Student: The target is an mRNA interferase from Lactobacillaceae, and the binder is a nanobody.

Target sequence: MAMYAKQGQIGWMNLSPTVGHEQGRRRPVLIVSNNYFNQHNGGMVKVVPITTNEKEFPLHIELPDDLPIEGKVLLEHERSIDIVSRKFEVICEVPDDYMKKIVHLMKLTY

Starting nanobody: QVQLVESGGGLVQAGGSLRLACIASGRKVDKLNMAWFRQAPGKEREFVAAIMVIGSPIYYGESVKGRFTISRDNAKNTVYLQMNRLKPEDTAVYFCAANRPLTPYYDDENDFDFWGQGTQVTVSS

In silico complex, binder last:
């Protein structure tokens, strides 16, 4: 059945402001919360959105080249989201070294 | 940037076949969600077929399912629409459309950022 999300997964998720009420369009996100958090918070995870916007910004980090999806993660747009109600669909996983880079950069903003 | 050029349109008798081609430049077709739309005079633009990157799914509009086939040729950086058993109601301008693979959506013209100029297909009885 539906499982908890894993850190490093990229998938489509409904990011509309209305949780579980209206069917909004799904957007790509990267799961950034660690697996202990993901397993122990009733379906809550932390995500960052992915976009193809060409704007340069230090916290917009390009995805690796060999993934099926292209774009930049937007680290300054981290959100806590209930994965159960948001129709999360996994696309792929980022490499471990990429995920470590992302976590490192996110820590620099706290 | 992505540029799309359609070819293969023309006049064909009902029951005949026609193969449209969409040649892409600026990006490889296996890294693009690609679609065909068509617009008949006085009608809204209609989804025809799509070939998507993520999961590699292929979709068809109800009116063309079973008769049309979309395919990709990576070596020629081209997407094709094979149209068989053509009917007069298939008469339209056919447009190639593309977008970078972000979302799973395919049947709304607003889901695609890049468009060709269109090629006319006319099916006579």
């Amino acid at each position: 059945m539906a499982m908890y999300a894993k850190q490093g997964q990229i998938g489509w998720m409904n990011l509309s402001p209305t949780v579980g009420h209206e069917q909004g369009r799904r957007r790509p996100v990267l799961i950034v919360s660690n697996n202990y958090f993901n397993q122990h918070n009733g379906g809550m995870v932390k995500v960052v959105p992915i976009t193809t916007n060409e704007k340069e910004f230090p916290l917009h980090i390009e995805l690796p080249d060999d993934l099926p999806i292209e774009g930049k993660v937007l680290l300054e747009h981290e959100r806590s989201i209930d994965i159960v109600s948001r129709k999360f669909e996994v696309i792929c996983e980022v490499p471990d070294d990429y995920m470590k880079k992302i976590v490192h950069l996110m820590k620099l903003t706290y | 940037q992505v540029q799309l050029v359609e070819s293969g349109g023309g006049l064909v008798q009902a029951g005949g076949s026609l193969r449209l081609a969409c040649i892409a430049s600026g990006r490889k077709v296996d890294k693009l969600n690609m679609a065909w739309f068509r617009q008949a005079p006085g009608k809204e633009r209609e989804f025809v077929a799509a070939i998507m990157v993520i999961g590699s799914p292929i979709y068809y509009g109800e009116s063309v399912k079973g008769r049309f086939t979309i395919s990709r040729d990576n070596a020629k950086n081209t997407v094709y629409l094979q149209m068989n058993r053509l009917k007069p109601e298939d008469t339209a301008v056919y447009f190639c459309a593309a977008n970078r693979p972000l979302t799973p959506y395919y049947d709304d013209e607003n889901d695609f950022d890049f468009w060709g100029q269109g090629t006319q297909v006319t099916v006579s009885s």

What is the site like?

Tutor: It combines a largely hydrophobic patch, including target Trp12, Pro28, Ile50, Pro68, Ile69 and Ile91, with charged loop residues such as Arg25 and Glu70. Numbering runs sequentially along each chain, without an antibody scheme. All structures and outcomes here are computed, not measured.

Student: Taking the starting design as the reference, what do M52R and P101A do?

Tutor: They are expected to hurt. In CDR2, Met52 has no stable partner, while CDR3's Pro101 only grazes target Pro68, Ile69 and Glu70. The variant has no reliable pose, and those sparse contacts don't explain the decline.

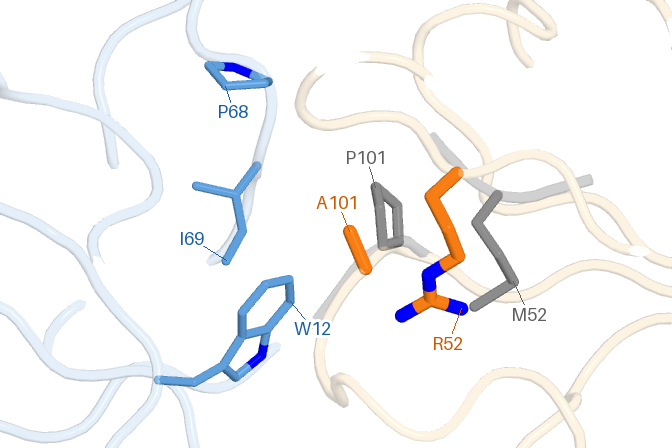
P101A and M52R near target Trp12, Pro68 and Ile69, with old side chains gray, new ones orange and target residues blue. Throughout, dashed lines are the polar contacts of just the one model drawn; only those that persist from model to model count as bonds in the text.

Student: What about M52R with I54V?

Tutor: That variant ranks lower. CDR2's Ile54 rests against target Trp12, Pro68, Ile69 and Ile91. Valine is one carbon smaller and might cover less, but its placement is uncertain.

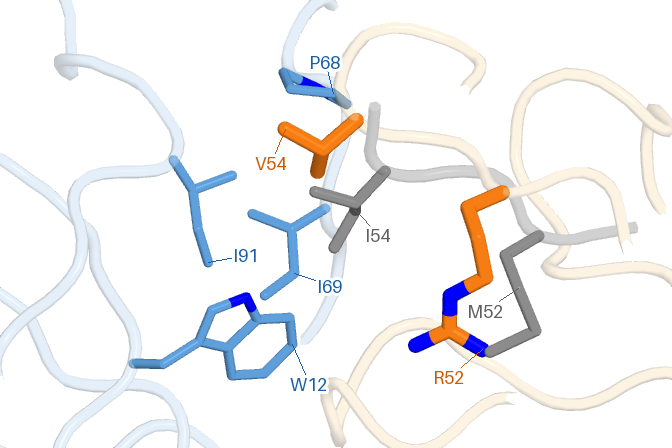
I54V and M52R with target Trp12, Pro68, Ile69 and Ile91.

Student: And L102A, P104D, Y105D and F112Y, all in CDR3?

Tutor: The predicted effect is negative. Binder Leu102 nestles among target Pro28, Ile50, Thr51, Thr52 and Ile69, and Pro104 meets target Trp12. No trustworthy pose emerges, but alanine and aspartate plausibly sacrifice that nonpolar packing.

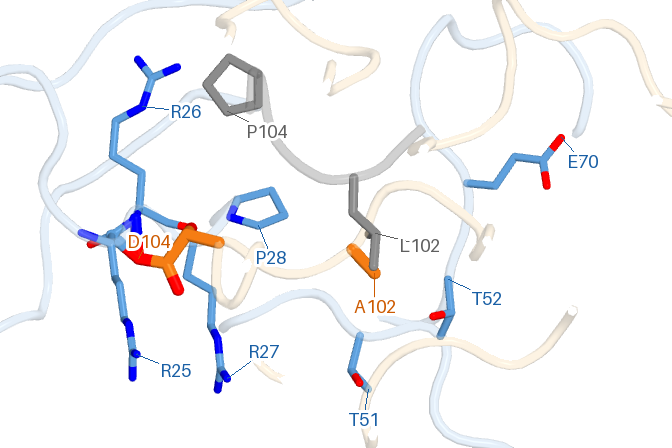
L102A and P104D with target Arg26, Pro28, Thr51 and Thr52.

Student: How does D30Y with I54V fare?

Tutor: Predicted affinity decreases. Asp30 in CDR1 has no lasting contact to lose, whereas binder Ile54 lies on the hydrophobic patch. With the new arrangement unresolved, neither mutation can be singled out.

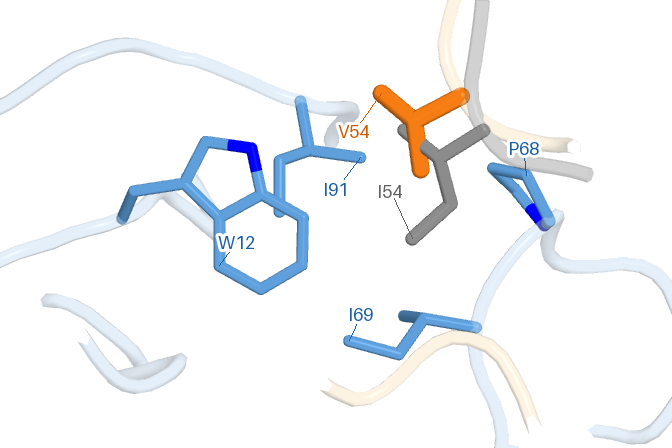
I54V beside target Trp12, Pro68, Ile69 and Ile91.

Student: Suppose the mutations are L32I, P104D, Y105E and N110D.

Tutor: That set is computed to be unfavorable. Binder Tyr105 lies along target Arg25 and hydrogen-bonds to the backbone of target Arg26. Acids might seem suited to those arginines, but could forfeit the packing of both the proline and tyrosine rings. The new contacts are uncertain.

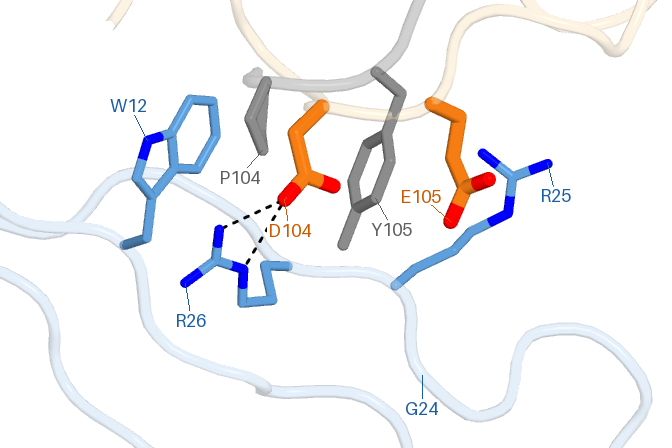
P104D and Y105E near target Trp12, Arg25 and Arg26.

Student: What happens with I54V, R100N, L102I and P104L?

Tutor: The variant ranks lower. All four original residues pack against the target, including CDR3's Arg100 on target Thr52. Isoleucine branches closer to the backbone than leucine and may fit differently, though there is no dependable pose to check.

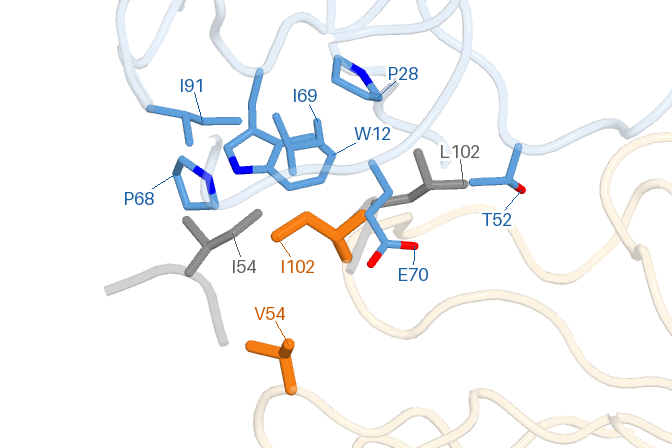
L102I and I54V with target Trp12, Pro28, Thr52 and Ile91.

Student: And just R100L with P104L?

Tutor: This pair is expected to hurt. It replaces the binder residues resting on target Thr52 and Trp12, leaving no clear pose. Leucine offers nonpolar surface, but losing arginine's charge or proline's rigidity may cost more.

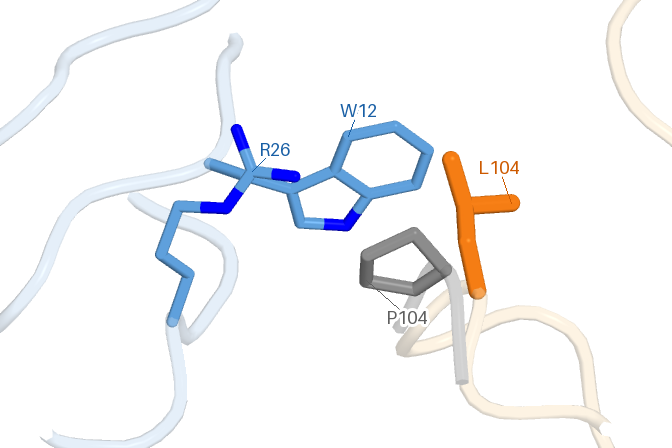
P104L overlaid on the reference pose, with target Trp12 and Arg26.

Student: What of P104R and D108P?

Tutor: Their predicted effect is negative. Binder Pro104 sits on target Trp12, while Asp108 only brushes target Arg25. Removing one proline and adding another could reshape CDR3, although the resulting geometry is unsettled.

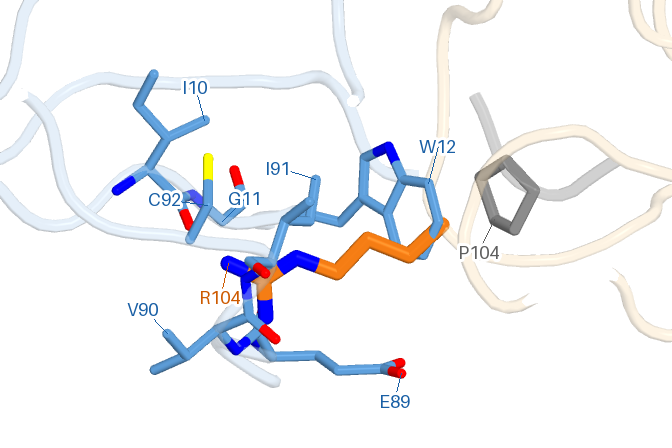
P104R overlaid on the reference pose, near target Trp12, Glu89 and Ile91.

Student: How about P101V and Y105Q?

Tutor: Predicted affinity decreases. Binder Pro101 makes only glancing contact, but Tyr105 engages target Arg25 and Arg26. Glutamine can hydrogen-bond yet lacks the flat ring, a possible cost that the uncertain pose cannot confirm.

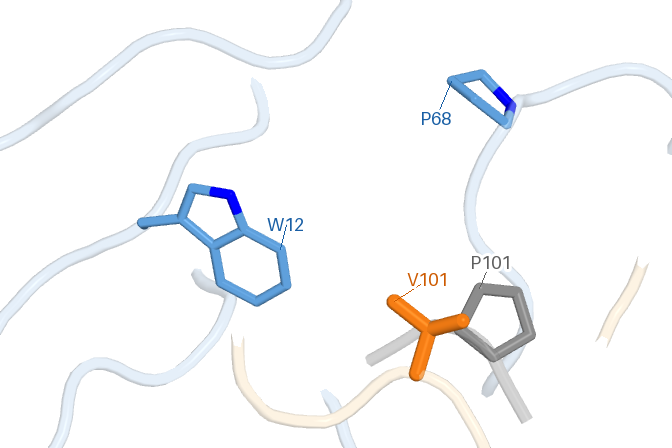
P101V beside target Trp12 and Pro68.

Student: What follows from P101F, L102M, Y105H and D111K?

Tutor: They are computed to be unfavorable. Binder Asp111 forms a salt bridge with target Arg25, so lysine could turn attraction into repulsion. With four mutations and no credible pose, the cause stays open.

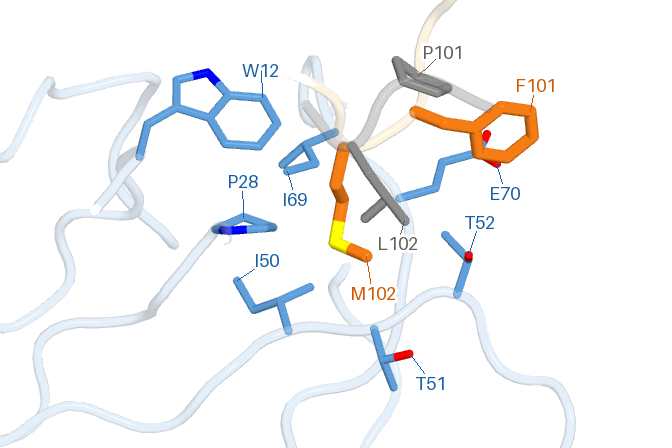
L102M and P101F with target Trp12, Pro28, Ile50 and Ile69.

Student: And D30Y, I54V, P101A and L102M?

Tutor: This variant ranks higher and becomes the reference, carrying all four mutations forward. Binder Met102 keeps leucine's packing partners, though the backbone hydrogen bond to target Trp12 disappears. Val54 retains target Trp12 and Ile91 but gives up Pro68 and Ile69. Ala101 skims target Trp12 and Ile69, and binder Tyr30 has no steady partner.

Flexible methionine and small alanine may let CDR3 settle more comfortably, but the contacts don't explain the gain. Each mutation also appears in a lower-ranking variant, so the combination seems to matter.

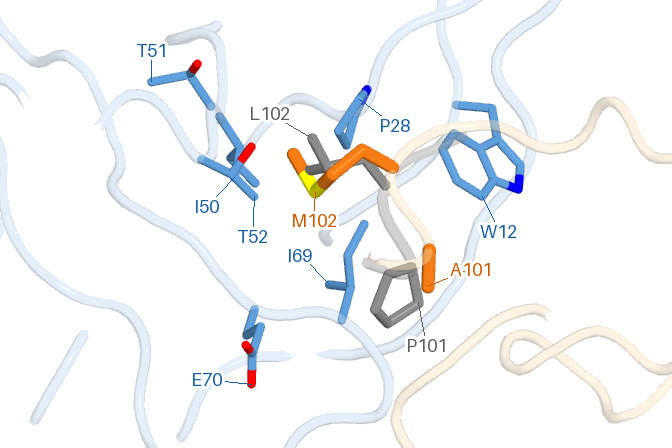
L102M and P101A with target Trp12, Pro28, Ile50 and Ile69.

Student: From there, what do R27H, R100K, T103Y and P104V do?

Tutor: Predicted affinity decreases sharply. In the reference, CDR1's Arg27 forms a salt bridge with target Glu70, and binder Arg100 pairs with target Glu54 and Glu70. Mostly neutral histidine and shorter lysine might weaken that network, though the variant cannot be placed reliably.

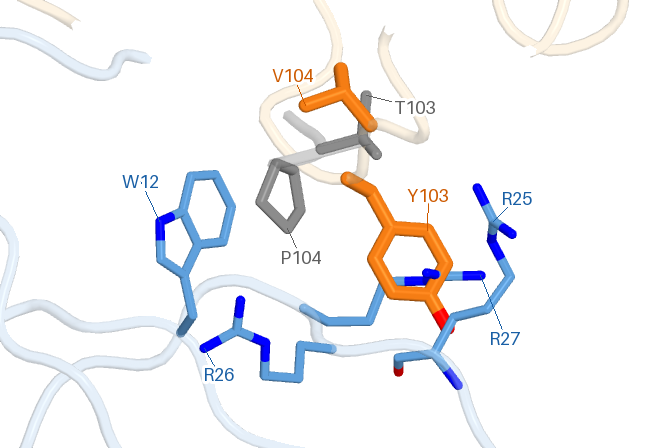
T103Y and P104V overlaid on the reference pose, near target Trp12, Arg25 and Arg26.

Student: What about R27K, V54L, T103Q and Y105F?

Tutor: They are expected to hurt considerably. Phenylalanine lacks the hydroxyl that probably links binder Tyr105 to the backbone of target Arg26, and leucine may crowd target Trp12 and Ile91. Both ideas are tentative without a settled pose.

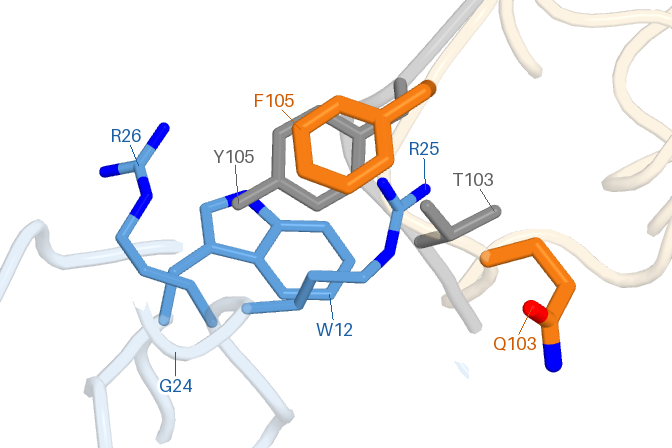
Y105F and T103Q overlaid on the reference pose, near target Trp12, Arg25 and Arg26.

Student: How do M52R and G55R fare in CDR2?

Tutor: The predicted effect is strongly positive, and both enter the reference. Where methionine had no stable partner, binder Arg52 forms a salt bridge with target Glu89, a good match for its long, positive side chain. Binder Arg55, like the glycine before it, makes no lasting contact.

Elsewhere, binder Lys31 gains packing on target Pro68, Val53 on target Trp12, and Ala101 a backbone hydrogen bond to that tryptophan, while Met102 loses target Ile69. The bridge is a plausible contributor, but M52R never appears alone, and its earlier pairings rank lower.

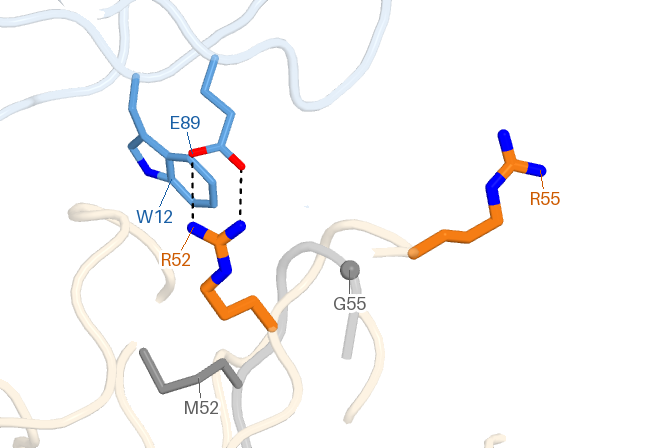
M52R and G55R with target Trp12 and Glu89.

Student: What do V53I and A101S change?

Tutor: The variant ranks far lower. Binder Val53 fits against target Trp12 and Pro68, and Ala101's backbone bonds to the same tryptophan. There may be little tolerance here for added bulk or polarity, but the new contacts are unresolved.

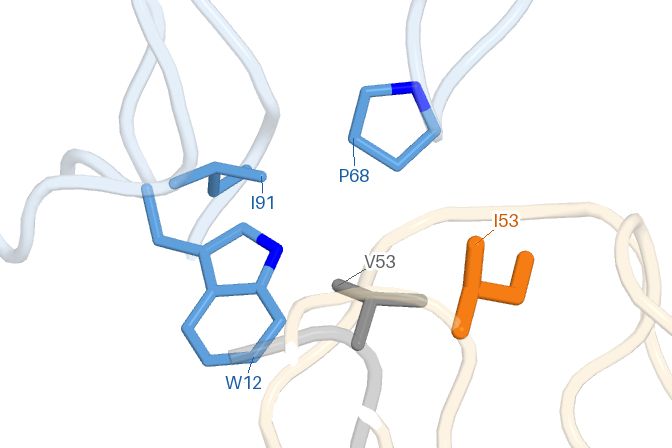
V53I beside target Trp12, Pro68 and Ile91.

Student: And K31R with D111Q?

Tutor: That pair is computed to be highly unfavorable. In CDR1, Arg31 keeps lysine's packing on target Pro68 and bridge to Glu70, adding hydrogen bonds to the backbones of target Asp65 and Leu67. Binder Arg100 also gains a bridge to target Glu70.

However, binder Gln111 merely grazes target Arg25, where aspartate made a salt bridge, and binder Tyr105 loses its hold on target Arg25 and Arg26. Losses at this loop apparently outweigh the gains at the other.

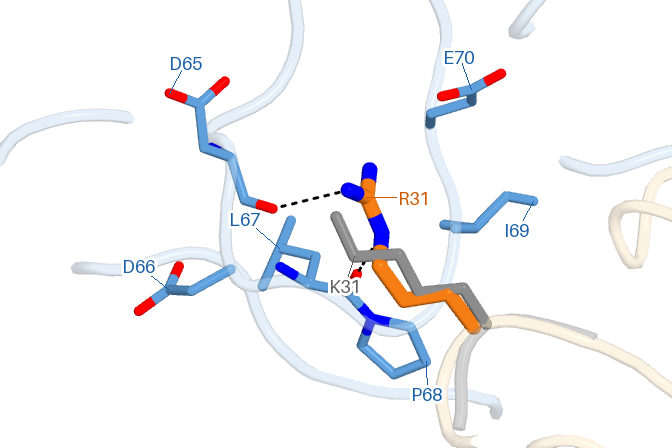
K31R with target Asp65, Leu67, Pro68 and Glu70.

Student: Suppose we take K31L, V54M, M102L and P104D.

Tutor: Predicted affinity decreases steeply. Leucine cannot reproduce binder Lys31's bridge to target Glu70, and aspartate puts charge where Pro104 packs against target Trp12 and Arg26. Either could matter, but no convincing pose shows what happens.

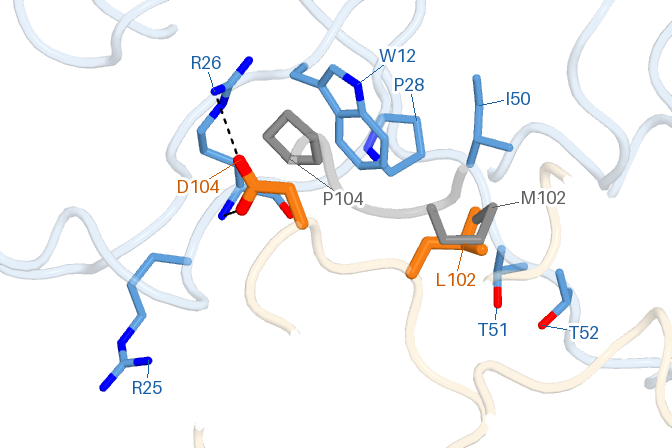
M102L and P104D near target Trp12, Arg26, Pro28 and Ile50.

Student: How about Y30K and K31V?

Tutor: The predicted effect is strongly negative. Binder Tyr30 lightly touches target Asp66, Leu67 and Pro68, while Lys31 pairs with target Glu70. Moving the lysine one position along may not preserve that pairing, though the variant's placement is doubtful.

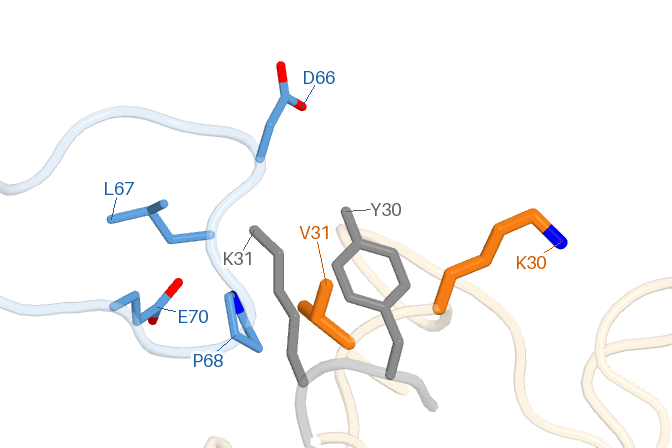
K31V and Y30K with target Asp66, Leu67, Pro68 and Glu70.

Student: What happens with Y30A and Y105N?

Tutor: They are expected to hurt substantially. Two aromatic rings go, and asparagine may be too short to cover target Arg25 and reach the Arg26 backbone as binder Tyr105 does. The pose is unreliable, and Y30A may contribute too.

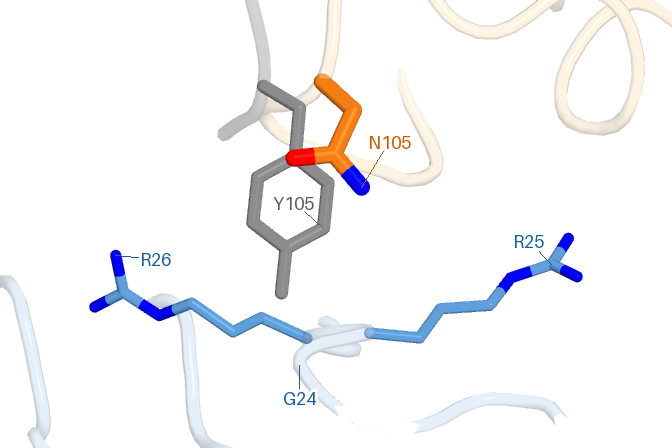
Y105N beside target Gly24, Arg25 and Arg26.

Student: Which design ranks highest overall?

Tutor: The one carrying D30Y, M52R, I54V, G55R, P101A and L102M. It ranks far above the start, with a confidently predicted interface.

Final sequence: QVQLVESGGGLVQAGGSLRLACIASGRKVYKLNMAWFRQAPGKEREFVAAIRVVRSPIYYGESVKGRFTISRDNAKNTVYLQMNRLKPEDTAVYFCAANRAMTPYYDDENDFDFWGQGTQVTVSS

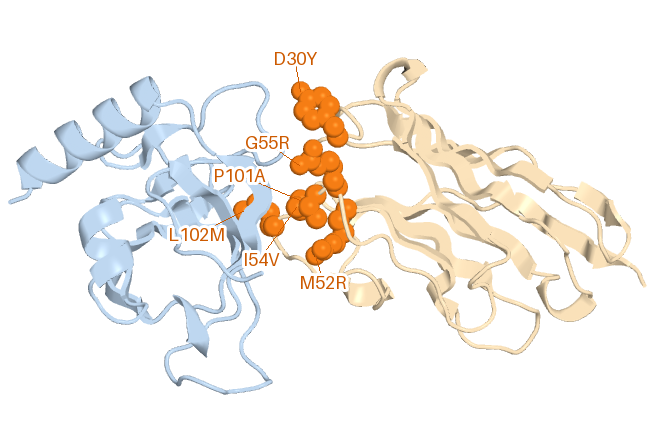
The final complex, with the target pale blue, the binder pale orange and side chains that differ from the start as orange spheres.

Student: So what does this target want from a binder?

Tutor: The predictions favor compact nonpolar residues around target Trp12: binder Val53, Val54 and Pro104, with Ala101 supplying a backbone hydrogen bond. Binder Met102 provides a longer hydrophobic chain for target Pro28, Ile50, Thr51 and Thr52.

Around that core, they favor matched charges: binder Arg27 and Lys31 for target Glu70, binder Arg52 for target Glu89, and binder Asp111 for target Arg25. Binder Tyr105 adds aromatic packing and a hydrogen bond on that arginine's loop.

They disfavor variants that replace binder Pro104 or Tyr105, remove those paired charges, or enlarge the two valines. Because the mutations all come in groups, these preferences are best supported as a combination.